# Design review: a helical minibinder against a bacterial DUF4345 protein

The target is a bacterial DUF4345 domain-containing protein, and the sequence used here may be a single domain of it. The site is a largely nonpolar helical surface with adjoining loops.

Target sequence: MDALNQAGALVMIALGGMGLFFPETAARFVSVAPVGKLGKSELRATYGGFFLALGLGCIVLGSPEVYRVIGIAWLGAAIGRTISIAVDRSVSYKNFGGVFFEAAIGGALSV

The binder is a 75-residue minibinder that meets this site with two helices.

Starting binder sequence: SREEKIAAIGELLTSIANKIATIYALLPDIQEAEANSGDEDNKKLDDKLLAELLKLLIEVVIHMISATILAIELE

In silico complex, binder last:
Amino acid sequence: MDALNQAGALVMIALGGMGLFFPETAARFVSVAPVGKLGKSELRATYGGFFLALGLGCIVLGSPEVYRVIGIAWLGAAIGRTISIAVDRSVSYKNFGGVFFEAAIGGALSV
Amino acid sequence: SREEKIAAIGELLTSIANKIATIYALLPDIQEAEANSGDEDNKKLDDKLLAELLKLLIEVVIHMISATILAIELE
């Protein structure tokens, strides 16, 4: 199960690297248009530094409890996306894939 | 027993895969219905297809959580 935990953390590091150094790419990947310069800062902060620090923190601390808390957060993302599919009727291959991805990474980090 | 938990995880993963396949098989139908929607009756059918997709999606998420809990118990 350490391998699944580490894989989940590495995915977060990769996503964080993309968000921190390539915010335009991250914006297109998540289909979020930044509103002005502040919106770009939000991408670098949230999809960049936040994800990177969480992924590195998981690796550095290495405890199952640290991984599980972060895994639960990803399951929260899957729930939020599911709500959006229902409320916003945002039905697409990518959006359903997003739920599966978020639930899968949440599971990988939680085991 | 350990063997029983491994078998249960395998069954959950199989169920998840089948539900995912069903979701992606149904997606074109709901996207087509939405494109043609301007009629109350068509909108109702579209809402029923959306509800079925959401039911399957929720089941996938629940099954993934159950498989995770069983995997934790094997530790």

The middle of the target's site includes Y93, F96, G97, V99 and F100, with T82, I85 and A86 alongside. A loop carrying R89, V91 and S92 lies at one end, while M1 and V111, the target's termini, lie at the other.

All structures and binding effects described here come from computational prediction, and none has been measured. Each trial edits the best design so far, called the parent, and is judged against it.

## The aromatic center and the edge at target V111

Trial 1 combines Y24H and A71K and is predicted to be deleterious. In the parent, Y24 on binder helix 1 lies against target Y93 and F100 and hydrogen bonds to the backbone of Y93 and G97, while A71 on helix 2 touches target V111. The variant cannot be placed reliably, so its contacts are unknown. Histidine may be too short to replace tyrosine, and lysine may suit the nonpolar edge poorly, but the two effects cannot be separated.

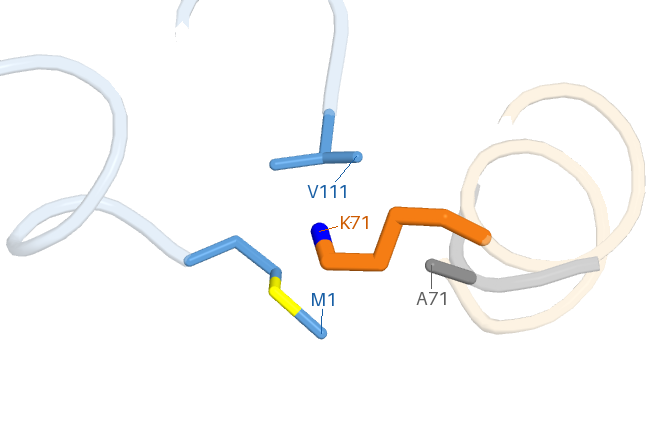
Binder edit A71K near target M1 and V111, with the variant laid onto the parent's pose, the old side chain in gray, the new one in orange and target residues in blue. Dashes in these pictures mark polar contacts in a single prediction; the discussion ignores those that don't recur across predictions.

Trial 2, L57M, is predicted to be neutral, and the parent stays. On helix 2, methionine reaches the same target residues as leucine: T82, F96, V99 and F100. Nearby contacts shift both ways, with binder V61 gaining target A103 while I23 and Y24 lose target F100. A flexible side chain of similar size appears to be an even trade.

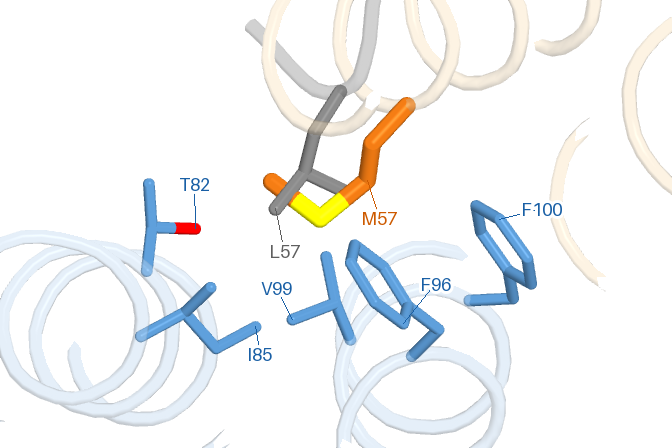
Binder edit L57M among target T82, I85, F96, V99 and F100.

Trial 3 makes A71T, which is expected to help and is carried forward. Near the end of helix 2, threonine keeps alanine's contact with target V111 and also reaches M1. Its small, branched side chain probably fills a little more space at this edge.

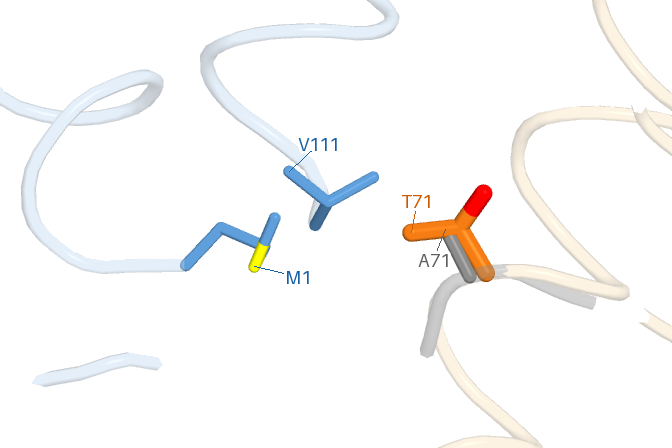
Binder edit A71T beside target M1 and V111.

In trial 4, I23F is expected to hurt badly. The parent's I23, on helix 1, rests against target F96 and F100, and the variant has no dependable binding pose. Another ring might seem a natural partner for these phenylalanines, but the space that fits isoleucine may be too tight for it.

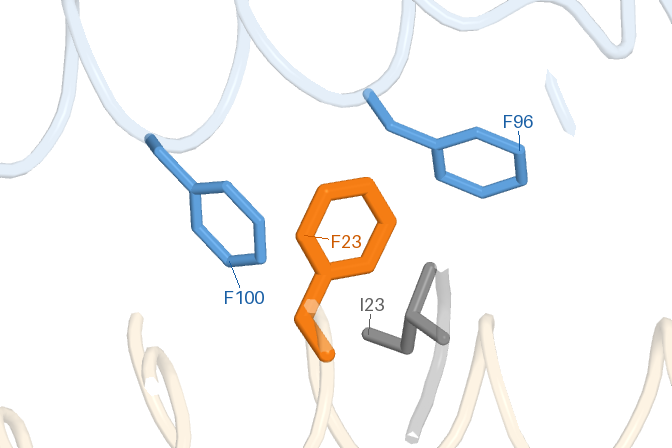
Binder edit I23F next to target F96 and F100.

Trial 5 pairs L54F with L57V and is predicted to be strongly deleterious. In the parent, L54 on helix 2 covers target I85 and A86, and L57 spans target T82 and the aromatic center. The variant's placement is uncertain. Enlarging one leucine while shortening its neighbor could stop the helix from lying flat, although either edit alone might be responsible.

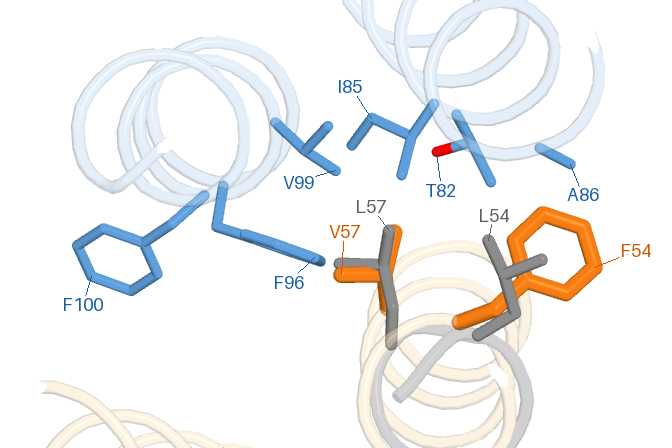
Binder edits L54F and L57V with target T82, I85, A86, F96, V99 and F100.

Trial 6, Y24V with L53M, is expected to hurt severely, and no trustworthy complex emerges. Binder L53, on helix 2, only grazes target F96 in the parent. Y24 has more to lose, since valine offers neither a ring for target Y93 and F100 nor a hydroxyl for the target backbone. That makes Y24V the likelier cause, though the pair does not isolate it.

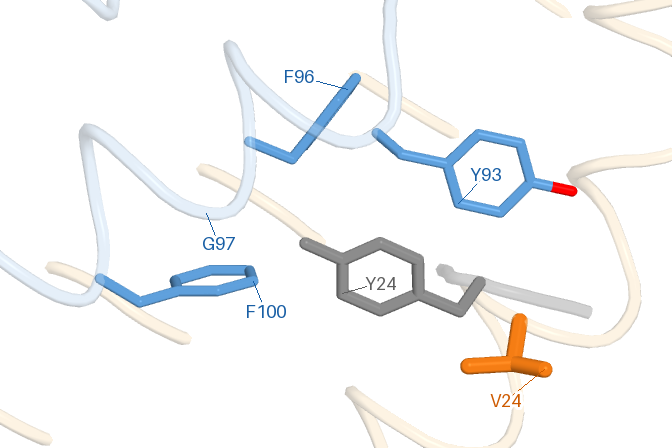
Binder edit Y24V, laid onto the parent's pose, with target Y93, F96, G97 and F100.

## Target R89 and the neighboring helix

Trial 7 introduces D46P and is predicted to be highly deleterious. The parent's D46, on helix 2, forms a salt bridge with target R89, and the variant cannot be positioned with confidence. Proline removes that charge, but it also lacks the backbone NH used in helical hydrogen bonding, so it may distort this stretch of the binder.

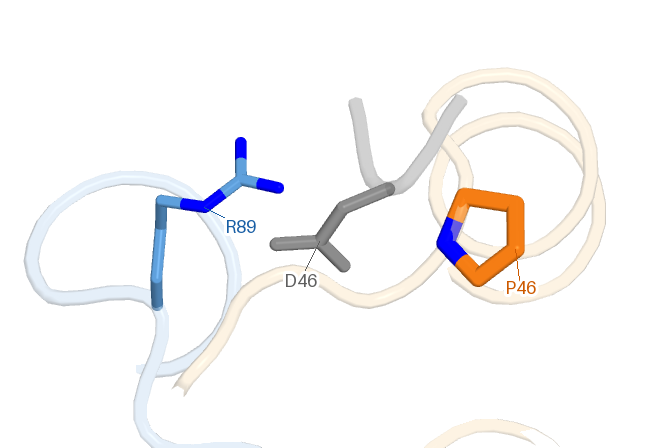
Binder edit D46P near target R89.

In trial 8, Y24R and E75I together are expected to hurt greatly. The binder's terminal E75 only brushes target M1 in the parent, whereas Y24 is well seated against Y93 and F100. Without a reliable pose, the explanation is tentative: a flexible, charged arginine may be a poor substitute on this aromatic surface. Each variant so far that replaces Y24 fares worse, though always with a second edit present.

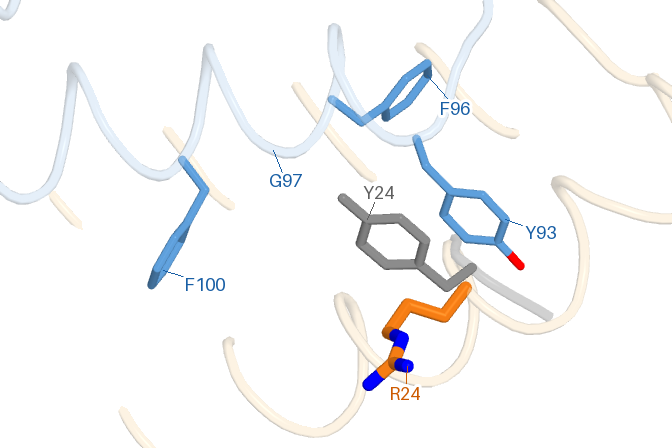
Binder edit Y24R with target Y93, F96, G97 and F100.

Trial 9, D46A, is predicted to be beneficial and becomes the parent. Alanine gives up the salt bridge and makes only glancing contact with target R89. Binder E34 forms a bridge to R89 that the parent's model lacks, and L27 gains target V91 and S92. The charge at position 46 thus appears dispensable, and alanine's preference for helices may help. This also suggests that the trouble with D46P lies in proline's backbone geometry.

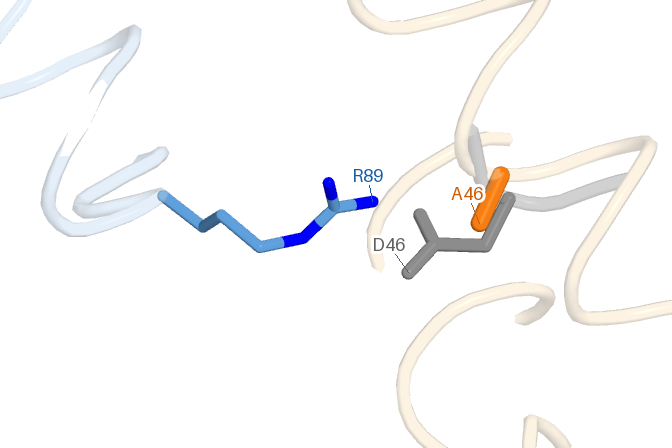
Binder edit D46A beside target R89.

## The binder's C-terminus and target M1

Trial 10 makes E75F, which is predicted to be neutral and is not kept. In the current parent, E75 touches target M1 and hydrogen bonds to its backbone. Phenylalanine retains the contact without the bond, so added nonpolar surface may roughly offset the lost polar interaction.

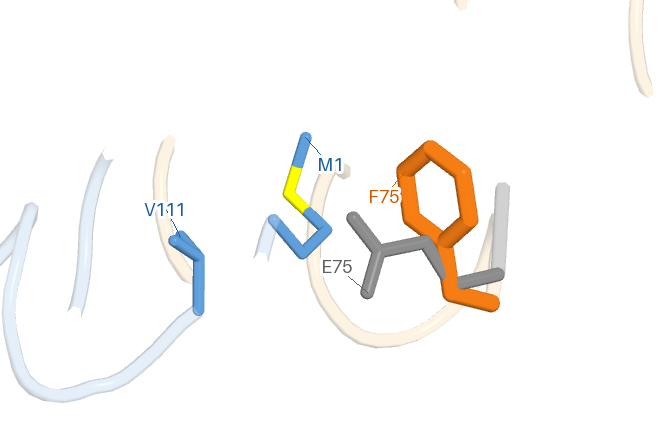
Binder edit E75F near target M1 and V111.

With E75Q, trial 11 is expected to help, and the edit is retained. Glutamine makes the same contact and backbone hydrogen bond with target M1 as glutamate, so the contacts do not explain the gain. One possibility is that a neutral amide sits more comfortably beside the binder's negatively charged C-terminus.

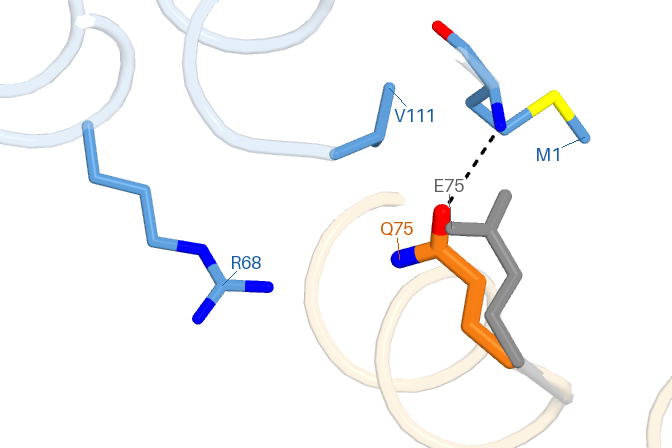
Binder edit E75Q with target M1, R68 and V111.

## The target's V91 loop and T82 flank

Trial 12, L27H, is predicted to be strongly deleterious. On helix 1, leucine sits against target V91, S92, Y93 and F96, and histidine reaches all of them too. Binder L57 loses target F96, a modest change for so large an effect. The likely problem is chemical, since a polar ring is costly to bury on this mostly nonpolar patch without a hydrogen bond partner.

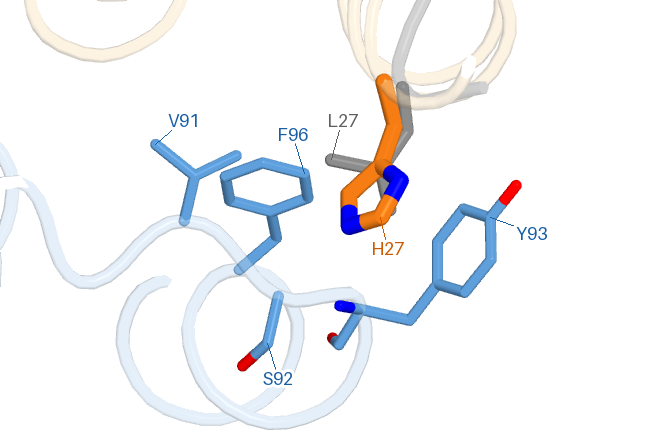
Binder edit L27H against target V91, S92, Y93 and F96.

Trial 13 tests L54F alone, and it is expected to hurt substantially. Leucine contacts target I85 and A86, while phenylalanine contacts T82 and A86. Binder L57 picks up I85, and I30 loses target V91, which suggests that the larger ring disturbs how the helices sit. L54F could therefore account for the trial 5 result, leaving the effect of L57V unknown.

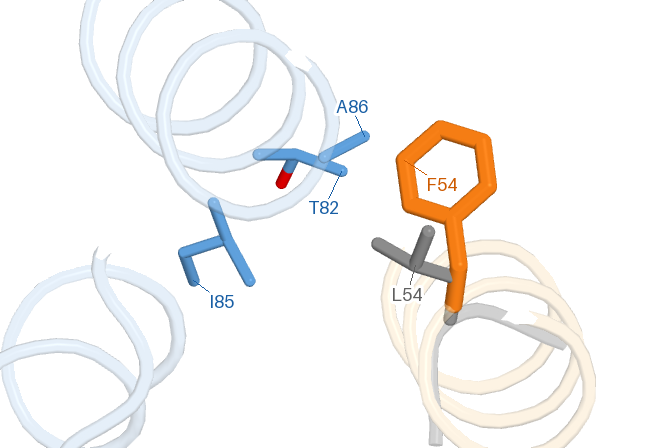
Binder edit L54F beside target T82, I85 and A86.

In trial 14, L27G with I65F is predicted to be very deleterious. Glycine keeps only faint contact with target V91 and F96, while position 65 on helix 2 meets target L75 with either side chain. Binder P28 gains target Y93 and Q31 bonds to the V91 backbone, but L57 loses F96. An emptied space and a more flexible helix at position 27 are plausible causes, although I65F may contribute.

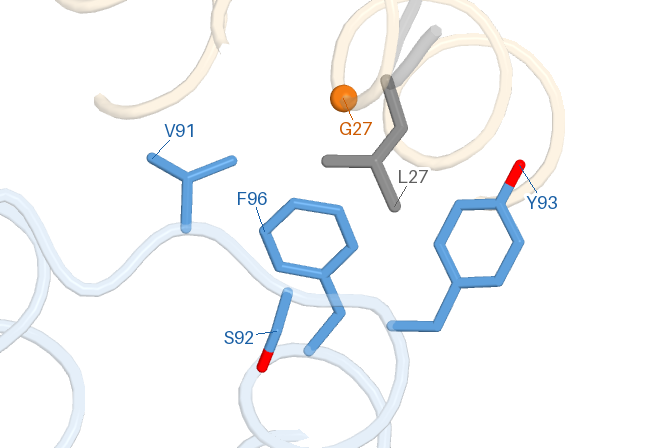
Binder edit L27G with target V91, S92, Y93 and F96.

Trial 15 makes L57D, which is expected to help and is carried forward. Aspartate turns leucine's nonpolar contact with target T82 into a hydrogen bond, stays against F96 and V99, and lets go of F100. Binder M64 meanwhile shifts from target A104 to F100. A charge among nonpolar residues is usually costly, but the T82 hydroxyl may provide enough of a partner to compensate.

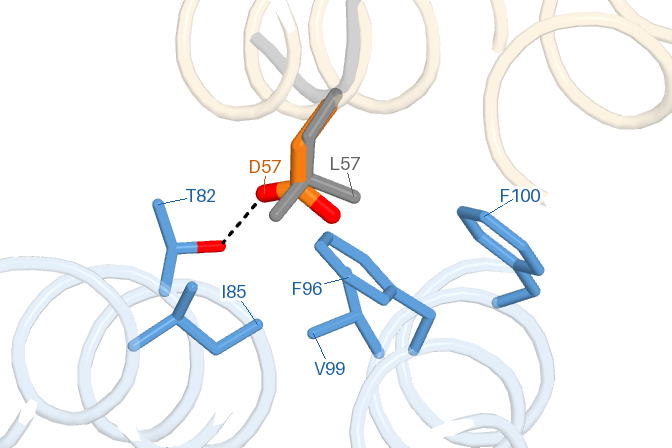
Binder edit L57D among target T82, I85, F96, V99 and F100.

Trial 16 combines L27I and I30F, a pair that is predicted to be beneficial and is kept. Isoleucine holds target V91, Y93 and F96 and adds S92, which leucine misses in this parent. F30, a turn along helix 1, stays on target V91. Binder P28 gains target Y93, L53 gains V91, and Q31 bonds to the V91 backbone, while Y24 loses F96 and D57 loses V99. The binder seems to enclose the loop more fully, but neither edit can be credited alone.

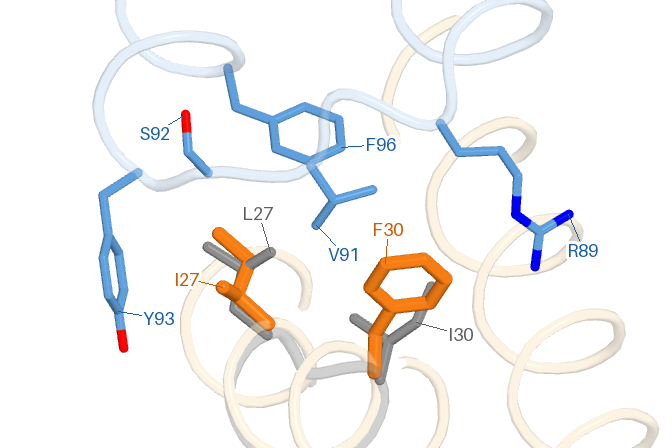
Binder edits L27I and I30F with target R89, V91, S92, Y93 and F96.

## The whole interface

The best design is the trial 16 variant, which carries L27I, I30F, D46A, L57D, A71T and E75Q. It is predicted to bind far better than the start, and its interface is modelled with confidence.

Final binder sequence: SREEKIAAIGELLTSIANKIATIYALIPDFQEAEANSGDEDNKKLADKLLAELLKLDIEVVIHMISATILTIELQ

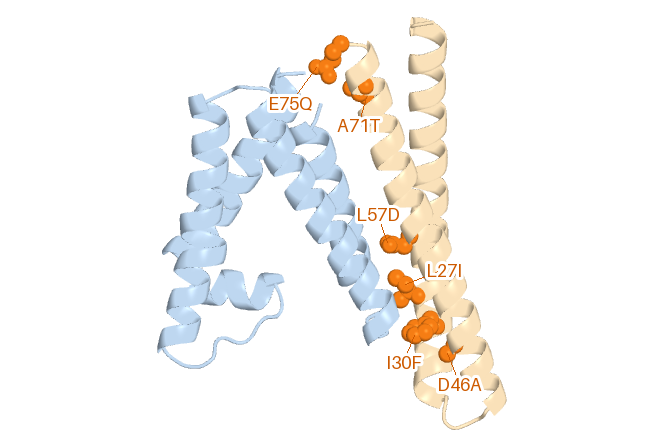
The whole final complex, with the target in pale blue, the binder in pale orange and side chains that differ from the start as orange spheres.

The predictions favor a closely fitted nonpolar face over target Y93, F96 and F100. On binder helix 1, that means isoleucine at 23, a branched aliphatic residue at 27, and probably tyrosine at 24, which also bonds to the target backbone. Phenylalanine at 30 is favored alongside I27. On helix 2, they favor leucine at 54 against target I85 and A86, and aspartate at 57 as a partner for T82, with leucine or methionine tolerated there.

At the edges, alanine is preferred at binder position 46, while E34 and D47 pair with target R89. Threonine at 71 and glutamine at 75 suit the target's termini. The predictions argue against phenylalanine at 23 or 54, histidine at 27 and proline at 46. Glycine at 27 and replacements for Y24 also look best avoided, although that evidence comes only from paired edits.